Target, a DUF1858 domain-containing protein from Desulfitobacterium: MVNINSLMKYGDVLKQYPQLKPLFRRLGIPVSGCGIYYLLDMTLDQLAQRYNLATETLLKVLQRGY

Starting antibody Fv, heavy and light variable domains: VH: QVQLPESGPRLVKPSETLSLTCSVSGESINNEYSDWTWIRQHPGKGLEWIGNIHYDGSTAYSPSLKTRLTISIDTSKNQFYLRLNSATAADTAVYYCARRDDRDDDDGDAIVNMDVWGQGTTVTVSS VL: DIVMTQSPLSLPVTPGEPASISCRSSQSLVDFRGYNALDWYLQKPGQSPQLLIYLASNRFSGVPDRFSGSGSGTYFTLKISRVEAEDVGVYYCMQAVGKLFTFGQGTKVEIK

In silico complex, binder last:
Amino acid sequence: MVNINSLMKYGDVLKQYPQLKPLFRRLGIPVSGCGIYYLLDMTLDQLAQRYNLATETLLKVLQRGY
Amino acid sequence: QVQLPESGPRLVKPSETLSLTCSVSGESINNEYSDWTWIRQHPGKGLEWIGNIHYDGSTAYSPSLKTRLTISIDTSKNQFYLRLNSATAADTAVYYCARRDDRDDDDGDAIVNMDVWGQGTTVTVSS
Amino acid sequence: DIVMTQSPLSLPVTPGEPASISCRSSQSLVDFRGYNALDWYLQKPGQSPQLLIYLASNRFSGVPDRFSGSGSGTYFTLKISRVEAEDVGVYYCMQAVGKLFTFGQGTKVEIK
Repeated sequence: MVNINSLMKYGDVLKQYPQLKPLFRRLGIPVSGCGIYYLLDMTLDQLAQRYNLATETLLKVLQRGY
Repeated sequence: QVQLPESGPRLVKPSETLSLTCSVSGESINNEYSDWTWIRQHPGKGLEWIGNIHYDGSTAYSPSLKTRLTISIDTSKNQFYLRLNSATAADTAVYYCARRDDRDDDDGDAIVNMDVWGQGTTVTVSS
Repeated sequence: DIVMTQSPLSLPVTPGEPASISCRSSQSLVDFRGYNALDWYLQKPGQSPQLLIYLASNRFSGVPDRFSGSGSGTYFTLKISRVEAEDVGVYYCMQAVGKLFTFGQGTKVEIK
């Protein structure tokens, strides 16, 4: 069970919940490579917008698919 | 074999813009795995990181230079660029470009910083 | 800003003897993956810098096994088990925890 919200930073979410990496990858959000370092300080809300997802859709996937 | 020659004017007058080009060969810079880096070294001093750029145009800049600094990329020319506005004598240095790479791609856990360096180009800012 | 402090700044060495360089950071260098994001570079006289060690302890390809890195958190060490004449130059640590990088001041290694 993960306790996440849209204001959490991507880097902190990955650090606290490394088991979520496959879900982010499935959504097309980078979990590796040099590009990830530009995303780590984004909130989940900003990340969703960057990847053309509704924020609520992102949160549902992360909370349900866990 | 990836090579990263730096080029540009070797003498810049104070208050003018310092502009450099890094021409990448042996690899396409239009790739999501690598990052491209500018680093400088003042005469008799140590290395100073300037900034990074990703193929999608995302940048990270040294806070000390950020207000004067622009790093840009042209994937069609396989080049990335350094522009430093309002140059002063304090910007006199050897400028290097370098690559960050995802060498052992098992979830990208082996990102290797500055695994390839250019030969460096000396820029003098003098009236 | 993460401050990187190297010690010593000048290290005269005798060939065949061990050498040790330390690097201390003002903040933990444990990154989002749980790794220590600390690299070591060598700049030999007249050359561009070259990577020696990445992620605190991994030798880069082609680096002799007399070089080793260790440490975690805020304190790191580069060791040369038996110094050779070709090892002279300036050694730099660098942190790469996030998207902003910082080099240490450098340690000049020279034959005494």

The site centred on the target's G33 and a helical stretch from C34 to L39, flanked by L14, L40 and R50. Heavy D35, H54 and S58 gathered around target Y38, and heavy D56 formed a salt bridge with target R50. Heavy CDR3 met target G33, C34 and Y37, while the light chain reached Y37 and nearby hydrophobic residues.

Nothing was assayed: all structures and effects on binding were predicted by a model. Antibody residues are labelled heavy or light and numbered sequentially along each chain. Each mutant was built on and compared with the template, the best design up to that point.

## Mutant 1: heavy 33 and 34

Y to G at heavy position 33 was paired with S to A at heavy 34, both CDR1 residues that grazed target C34. The pair was predicted to be neutral, and the template stayed. The smaller residues still grazed C34, though heavy R100 lost its contact there. Neither original side chain seemed essential.

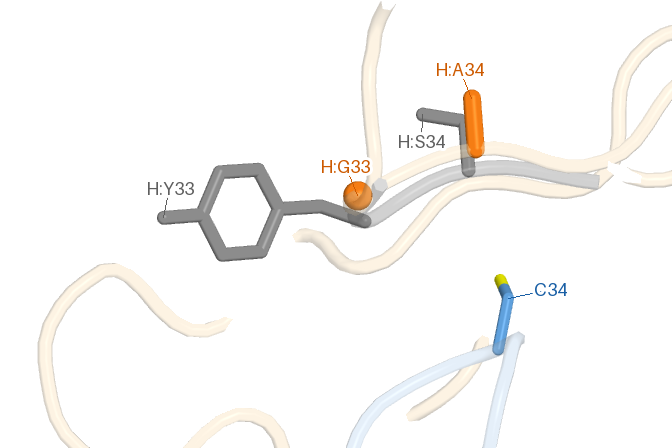
Heavy Y to G at 33 and S to A at 34 near target C34, with old side chains gray, new ones orange and target residues blue. These views use one predicted model apiece and draw its polar contacts as dashes; the discussion ignores those that don't recur across predictions.

## Mutant 2: heavy 35 and 100

The swaps were D to A at heavy position 35 and R to F at heavy 100. Both residues had touched target C34, and the aspartate also hydrogen-bonded to target Y38. The mutant was expected to be a weaker binder and was dropped. It could not be placed reliably; alanine's inability to make that hydrogen bond is one possible cause.

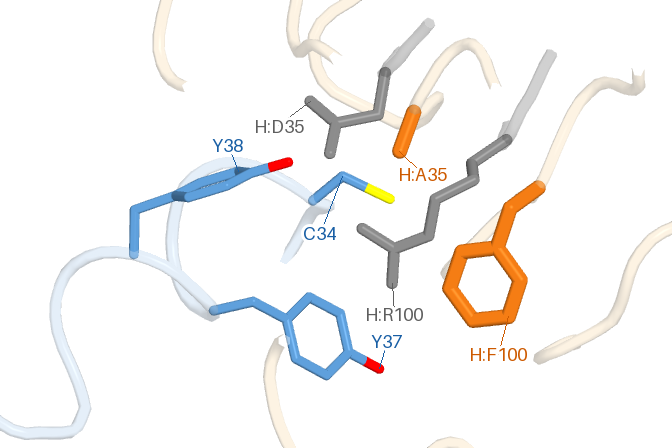
Heavy D to A at 35 and R to F at 100, with target C34, Y37 and Y38.

## Mutant 3: heavy 53 and 54

In CDR2, I to L at heavy position 53 accompanied H to L at heavy 54. The isoleucine had brushed target Y38, while the histidine lay against C34, G35 and Y38. The modelled interface deteriorated sharply, leaving the template unchanged. No dependable binding mode emerged, perhaps because branched leucine could not replace a flat, polar ring.

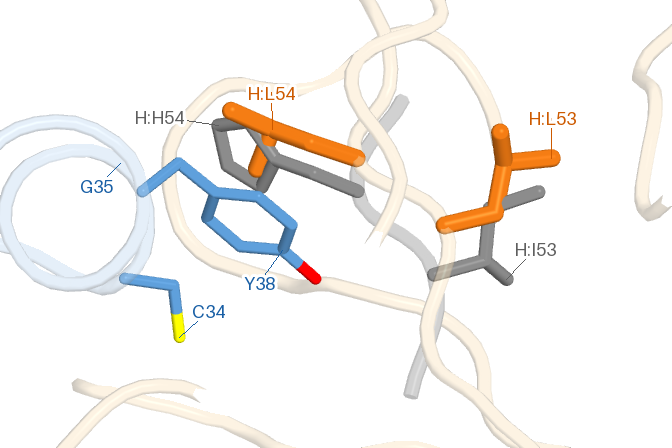
Heavy I to L at 53 and H to L at 54, with target C34, G35 and Y38.

## Mutant 4: heavy 59 and light 30

T to D at heavy position 59 came with V to F at light 30, positions at the fringes of target Y38 and K15 respectively. The score was essentially level, so neither was kept. The aspartate still skimmed Y38, the phenylalanine found no lasting contact, and heavy I111 left target G33 and C34. These contacts apparently mattered little.

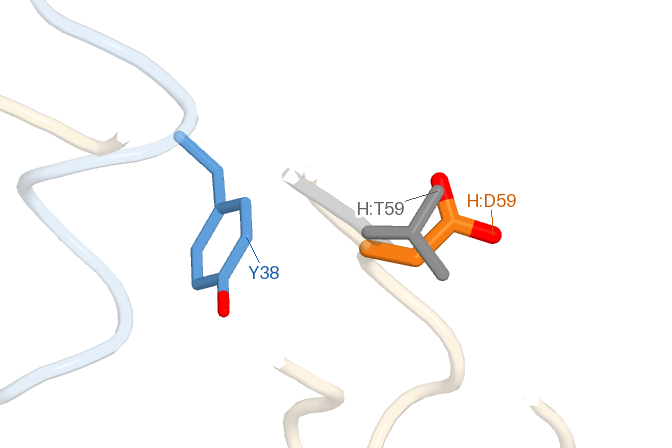
Heavy T to D at 59, beside target Y38.

## Mutant 5: heavy 34 and 54

This mutant combined S to D at heavy position 34, at the edge of target C34, with H to Q at heavy 54, against target C34, G35 and Y38. It was predicted to weaken binding greatly and was discarded. Its placement was uncertain. Glutamine offers polarity without a ring, which may have been insufficient, although the added charge could also have hurt.

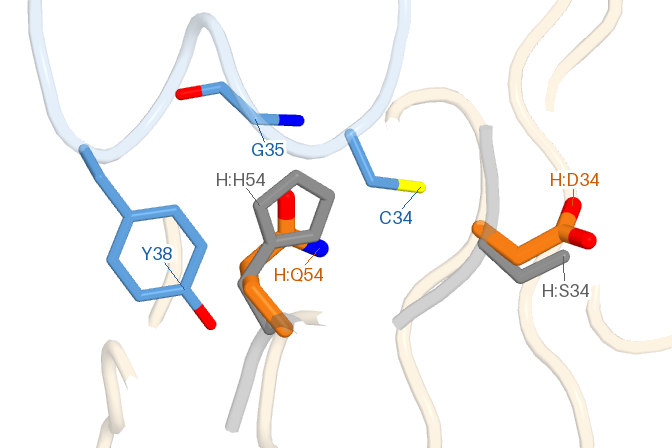
Heavy S to D at 34 and H to Q at 54, with target C34, G35 and Y38.

## Mutant 6: heavy 58 and 107

S to Y at heavy position 58 joined D to N at heavy 107 in CDR3. The serine had rested on target Y38, and the aspartate had skimmed target S32. The result was inferior by the score, and the template stood. The tyrosine kept Y38 and hydrogen-bonded to target R50, while the asparagine had no steady partner. These contacts did not explain the decline.

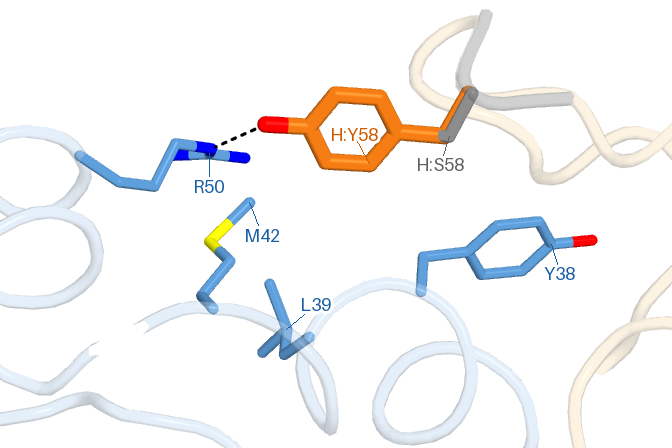
Heavy S to Y at 58, with target Y38, L39 and R50.

## Mutant 7: heavy 58 and 110

Here the swaps were S to R at heavy position 58, against target Y38, and A to P at heavy 110, which had no regular target contact. They were predicted to strengthen binding, and this mutant became the template. The arginine kept Y38 but lay near the like-charged target R50, and heavy D56 lost its salt bridge. In CDR3, heavy I111 left target G33 and C34, while heavy D102 gained contact with C34 and a hydrogen bond to target Y37. Proline, still off the target, may have shaped that loop, but neither swap was tested alone.

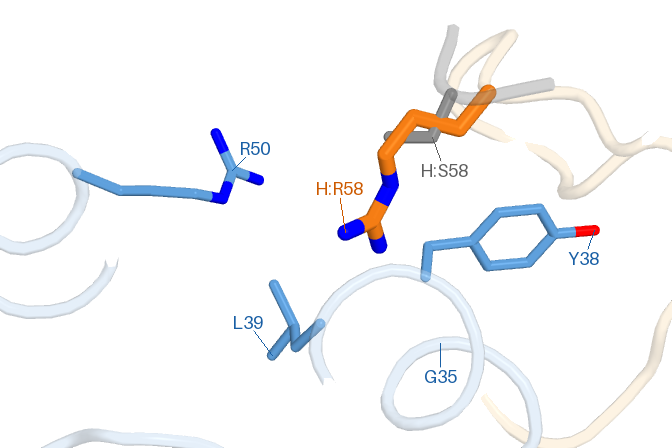
Heavy S to R at 58, with target G35, Y38, L39 and R50.

## Mutant 8: light 32 and 100

F to Y at light position 32 was paired with L to F at light 100, a CDR3 residue clear of the target. The CDR1 phenylalanine had contacted target G11, L14, I36, Y37 and L40, with a backbone hydrogen bond to K15. The modelled interface improved, and both swaps were carried forward. Tyrosine retained L14, I36, Y37 and L40 but lost G11 and the K15 bond, while light F100 made no steady contact. The source of the gain was unclear.

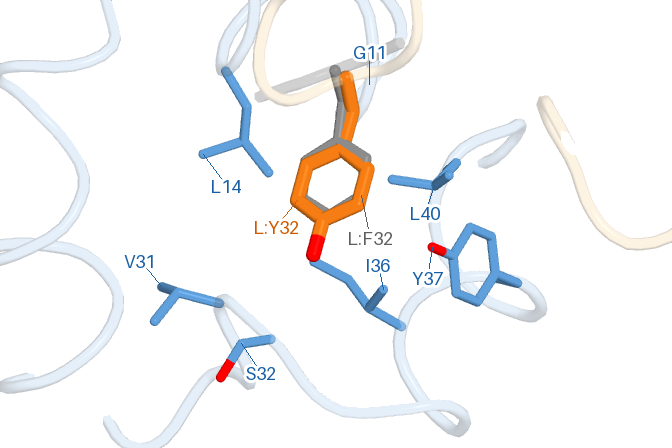
Light F to Y at 32, with target G11, L14, I36, Y37 and L40.

## Mutant 9: heavy 54 and 60

H to F at heavy position 54, facing target C34, G35 and Y38, came with A to H at heavy 60, on the margin of Y38. A much weaker binder was expected, and the template remained. The model could not settle on a complex. A ring alone may not suffice at 54, or the larger residue at 60 may have interfered.

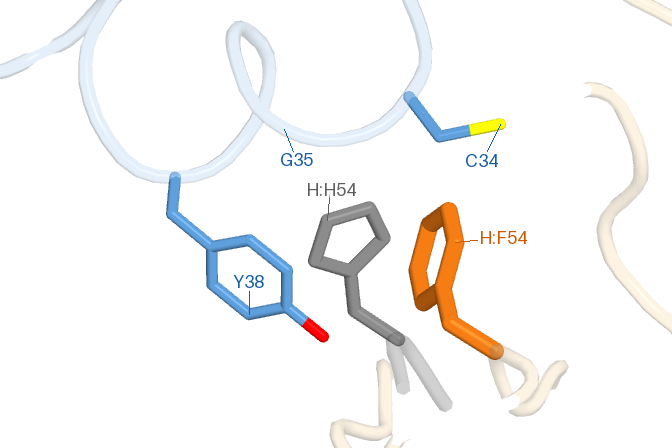
Heavy H to F at 54, with target C34, G35 and Y38.

## Mutant 10: heavy 58 and light 32

R to T at heavy position 58, against target Y38 and near R50, accompanied Y to F at light 32, against target L14, I36, Y37 and L40. The combination was predicted to be strongly deleterious and was rejected. Threonine hydrogen-bonded to R50, and phenylalanine reached target G11 and K15 but left Y37. Heavy D102 also lost Y37, and heavy E32 lost a backbone hydrogen bond to target C34. New contacts from heavy A60 and I111 apparently did not compensate.

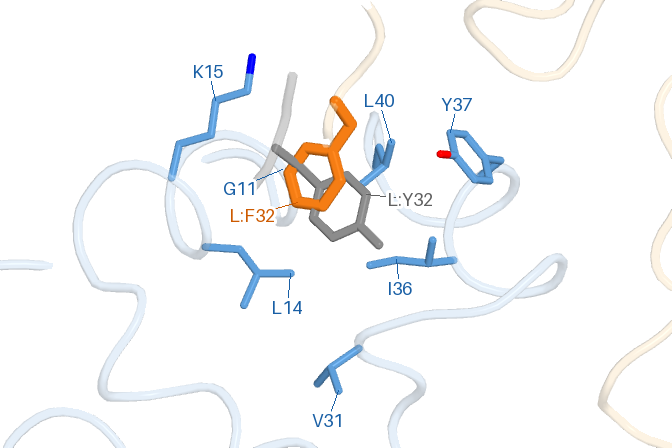
Light Y to F at 32, with target G11, L14, K15, I36, Y37 and L40.

## Mutant 11: heavy 54 and 102

The swaps were H to A at heavy position 54 and D to E at heavy 102. The histidine had covered target C34, G35 and Y38; the aspartate had touched G33 and C34 and hydrogen-bonded to Y37. This mutant was far inferior by the score and was set aside. Alanine kept only Y38, glutamate merely brushed G33 and C34, and heavy E32 lost its backbone bond. Both positions may depend on a precise side-chain size.

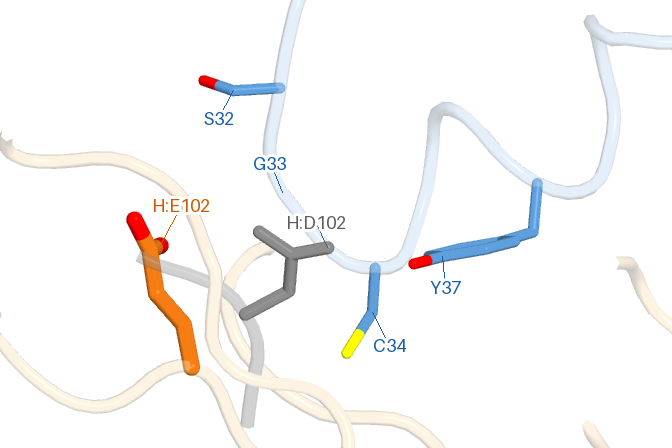
Heavy D to E at 102, with target S32, G33, C34 and Y37.

## Mutant 12: heavy 59 and 115

T to M at heavy position 59, which grazed target Y38, joined D to A at heavy 115, a CDR3 residue without steady target contact. The pair was predicted to be beneficial and entered the template. Neither position gained contacts, but heavy R100 reached target Y37, light V30 reached K15 and light K99 reached Y38. The effect was probably indirect, through the seating of the loops.

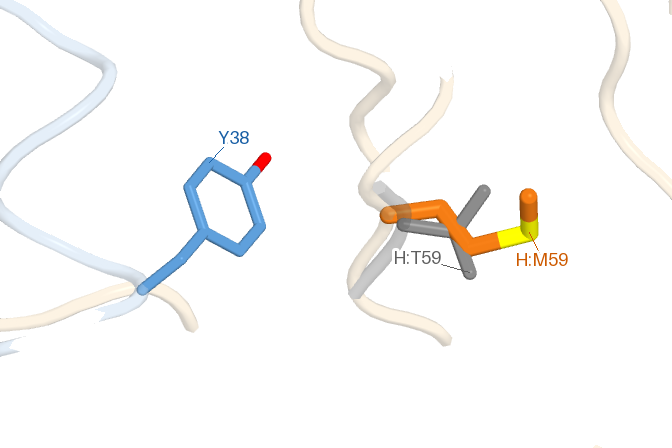
Heavy T to M at 59, beside target Y38.

## Mutant 13: heavy 58 and 100

Two arginines changed: R to T at heavy position 58, against target Y38, and R to F at heavy 100, against target C34 and Y37. Binding was predicted to weaken, so both arginines stayed. The replacements kept those contacts, and light R33 gained a hydrogen bond to Y37. However, heavy D102 lost C34 and a hydrogen bond to the target G33 backbone, and light V30 left target K15, suggesting a looser fit nearby.

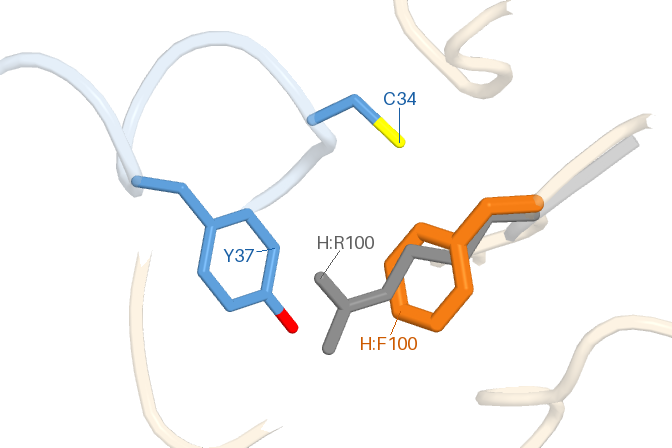
Heavy R to F at 100, with target C34 and Y37.

## Mutant 14: heavy 32 and light 32

E to Y at heavy position 32 was combined with Y to V at light 32. The glutamate's backbone had bonded to that of target C34, and the tyrosine had lain against target I36, Y37 and L40. The modelled interface deteriorated severely, and the template was retained. No reliable arrangement was found. Valine was plausibly too short to span that hydrophobic patch, though the heavy swap may have contributed.

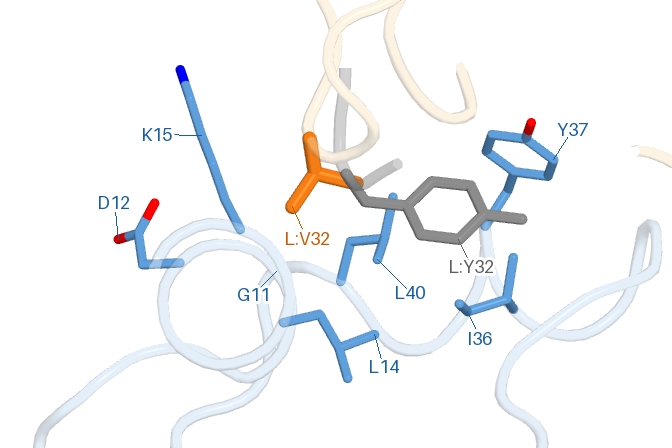
Light Y to V at 32, with target L14, I36, Y37 and L40.

## Mutant 15: heavy 33 and 100

Y to F at heavy position 33, which skimmed target G33 and C34, came with R to L at heavy 100, against target C34 and Y37. The mutant was expected to be a far weaker binder and went no further. Both new residues only grazed C34, and light K99 lost target Y38. Since heavy 33 had tolerated glycine in an earlier template, leucine's shorter reach was the likelier cause.

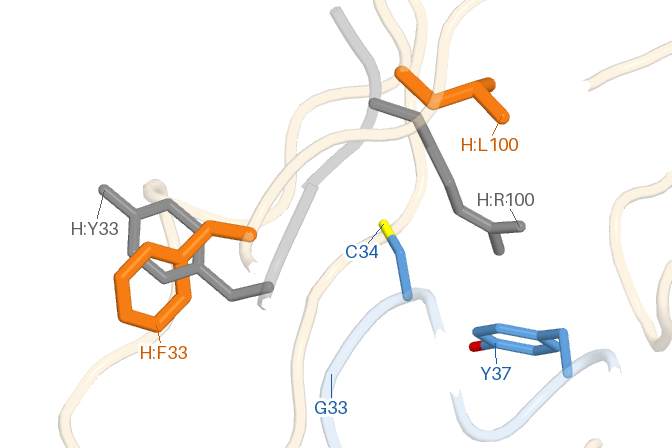
Heavy R to L at 100 and Y to F at 33, with target G33, C34 and Y37.

## Mutant 16: heavy 58 and light 31

R to M at heavy position 58, against target Y38 and near R50, was paired with D to E at light 31, at the edge of target K15. The swaps were predicted to be highly deleterious and were not kept. Methionine touched target G35 and Y38, and glutamate brushed K15 and Y37. Light R33 bonded to Y37, but heavy R100 lost both target contacts and heavy D102 its side-chain bond to target G33. A displaced heavy CDR3 may have outweighed any relief of charge repulsion.

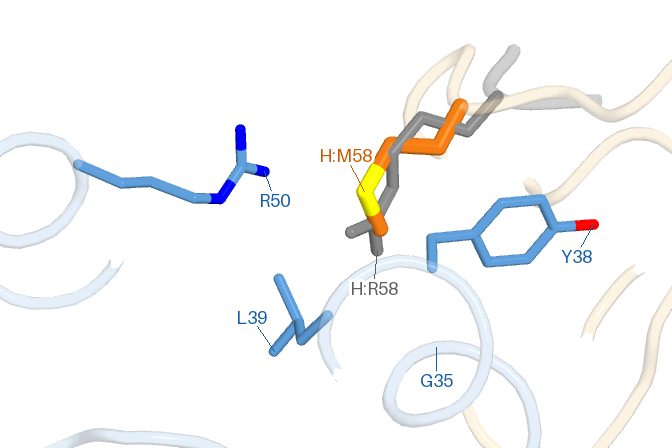
Heavy R to M at 58, with target G35, Y38, L39 and R50.

## Mutant 17: heavy 53 and 58

I to L at heavy position 53, which brushed target Y38, accompanied R to H at heavy 58, which rested on it. The pair was predicted to weaken binding substantially, and the template held. Both Y38 contacts persisted, but heavy D102 again lost its side-chain bond to target G33, and light V30 left target K15. Either swap might have shifted how the antibody sat.

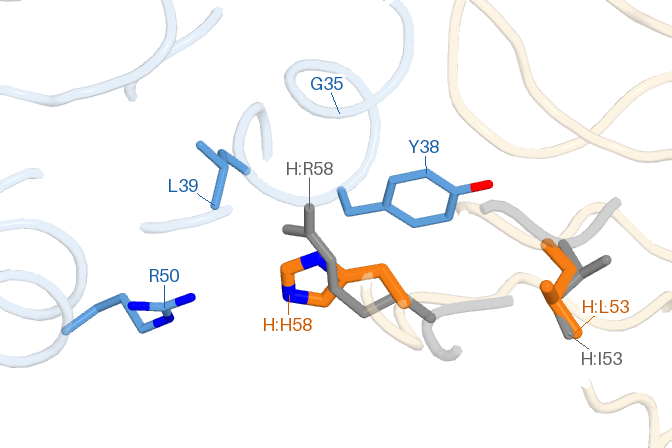
Heavy R to H at 58 and I to L at 53, with target G35, Y38, L39 and R50.

## The resulting design

Mutant 12 was the best overall: VH: QVQLPESGPRLVKPSETLSLTCSVSGESINNEYSDWTWIRQHPGKGLEWIGNIHYDGRMAYSPSLKTRLTISIDTSKNQFYLRLNSATAADTAVYYCARRDDRDDDDGDPIVNMAVWGQGTTVTVSS VL: DIVMTQSPLSLPVTPGEPASISCRSSQSLVDYRGYNALDWYLQKPGQSPQLLIYLASNRFSGVPDRFSGSGSGTYFTLKISRVEAEDVGVYYCMQAVGKFFTFGQGTKVEIK

It carried heavy R58, M59, P110 and A115 with light Y32 and F100. Its interface was modelled with confidence, and it was expected to be a far stronger binder than the start.

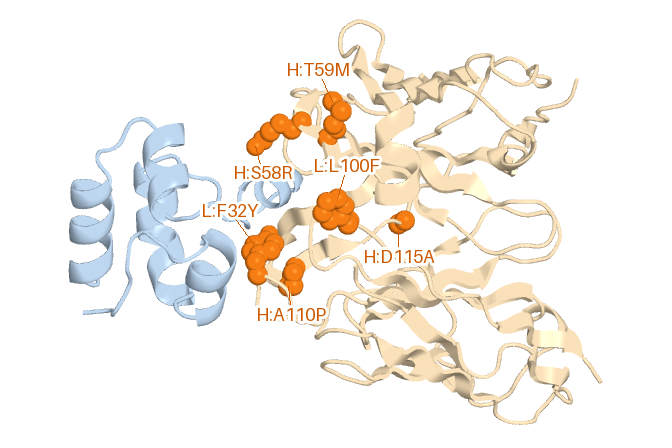
The final complex, with the target pale blue, the binder pale orange and side chains that differ from the start as orange spheres.

## What the target wants

The predictions favored close coverage of target G33, C34, G35, Y37 and Y38, although paired swaps left individual contributions uncertain. Around Y38, they favored a hydrogen-bonding aspartate at heavy 35, histidine at heavy 54 and arginine at heavy 58, despite the nearby target R50. Around G33, C34 and Y37, they favored a long arginine at heavy 100 and a short aspartate at heavy 102, supported by the heavy E32 backbone bond. Target I36, Y37 and L40 suited an aromatic residue at light 32, preferably tyrosine, with light V30 and K99 covering target K15 and the two tyrosines.

The predictions argued against replacing heavy H54: every mutant with leucine, glutamine, phenylalanine or alanine there fared far worse. They also disfavored hydrophobic replacements for heavy R100, lengthening heavy D102, shrinking light Y32, and giving up heavy R58 for a hydrogen bond to target R50. Each predicted gain included a swap with no steady target contact, so positions supporting the loops deserve attention alongside those facing the target.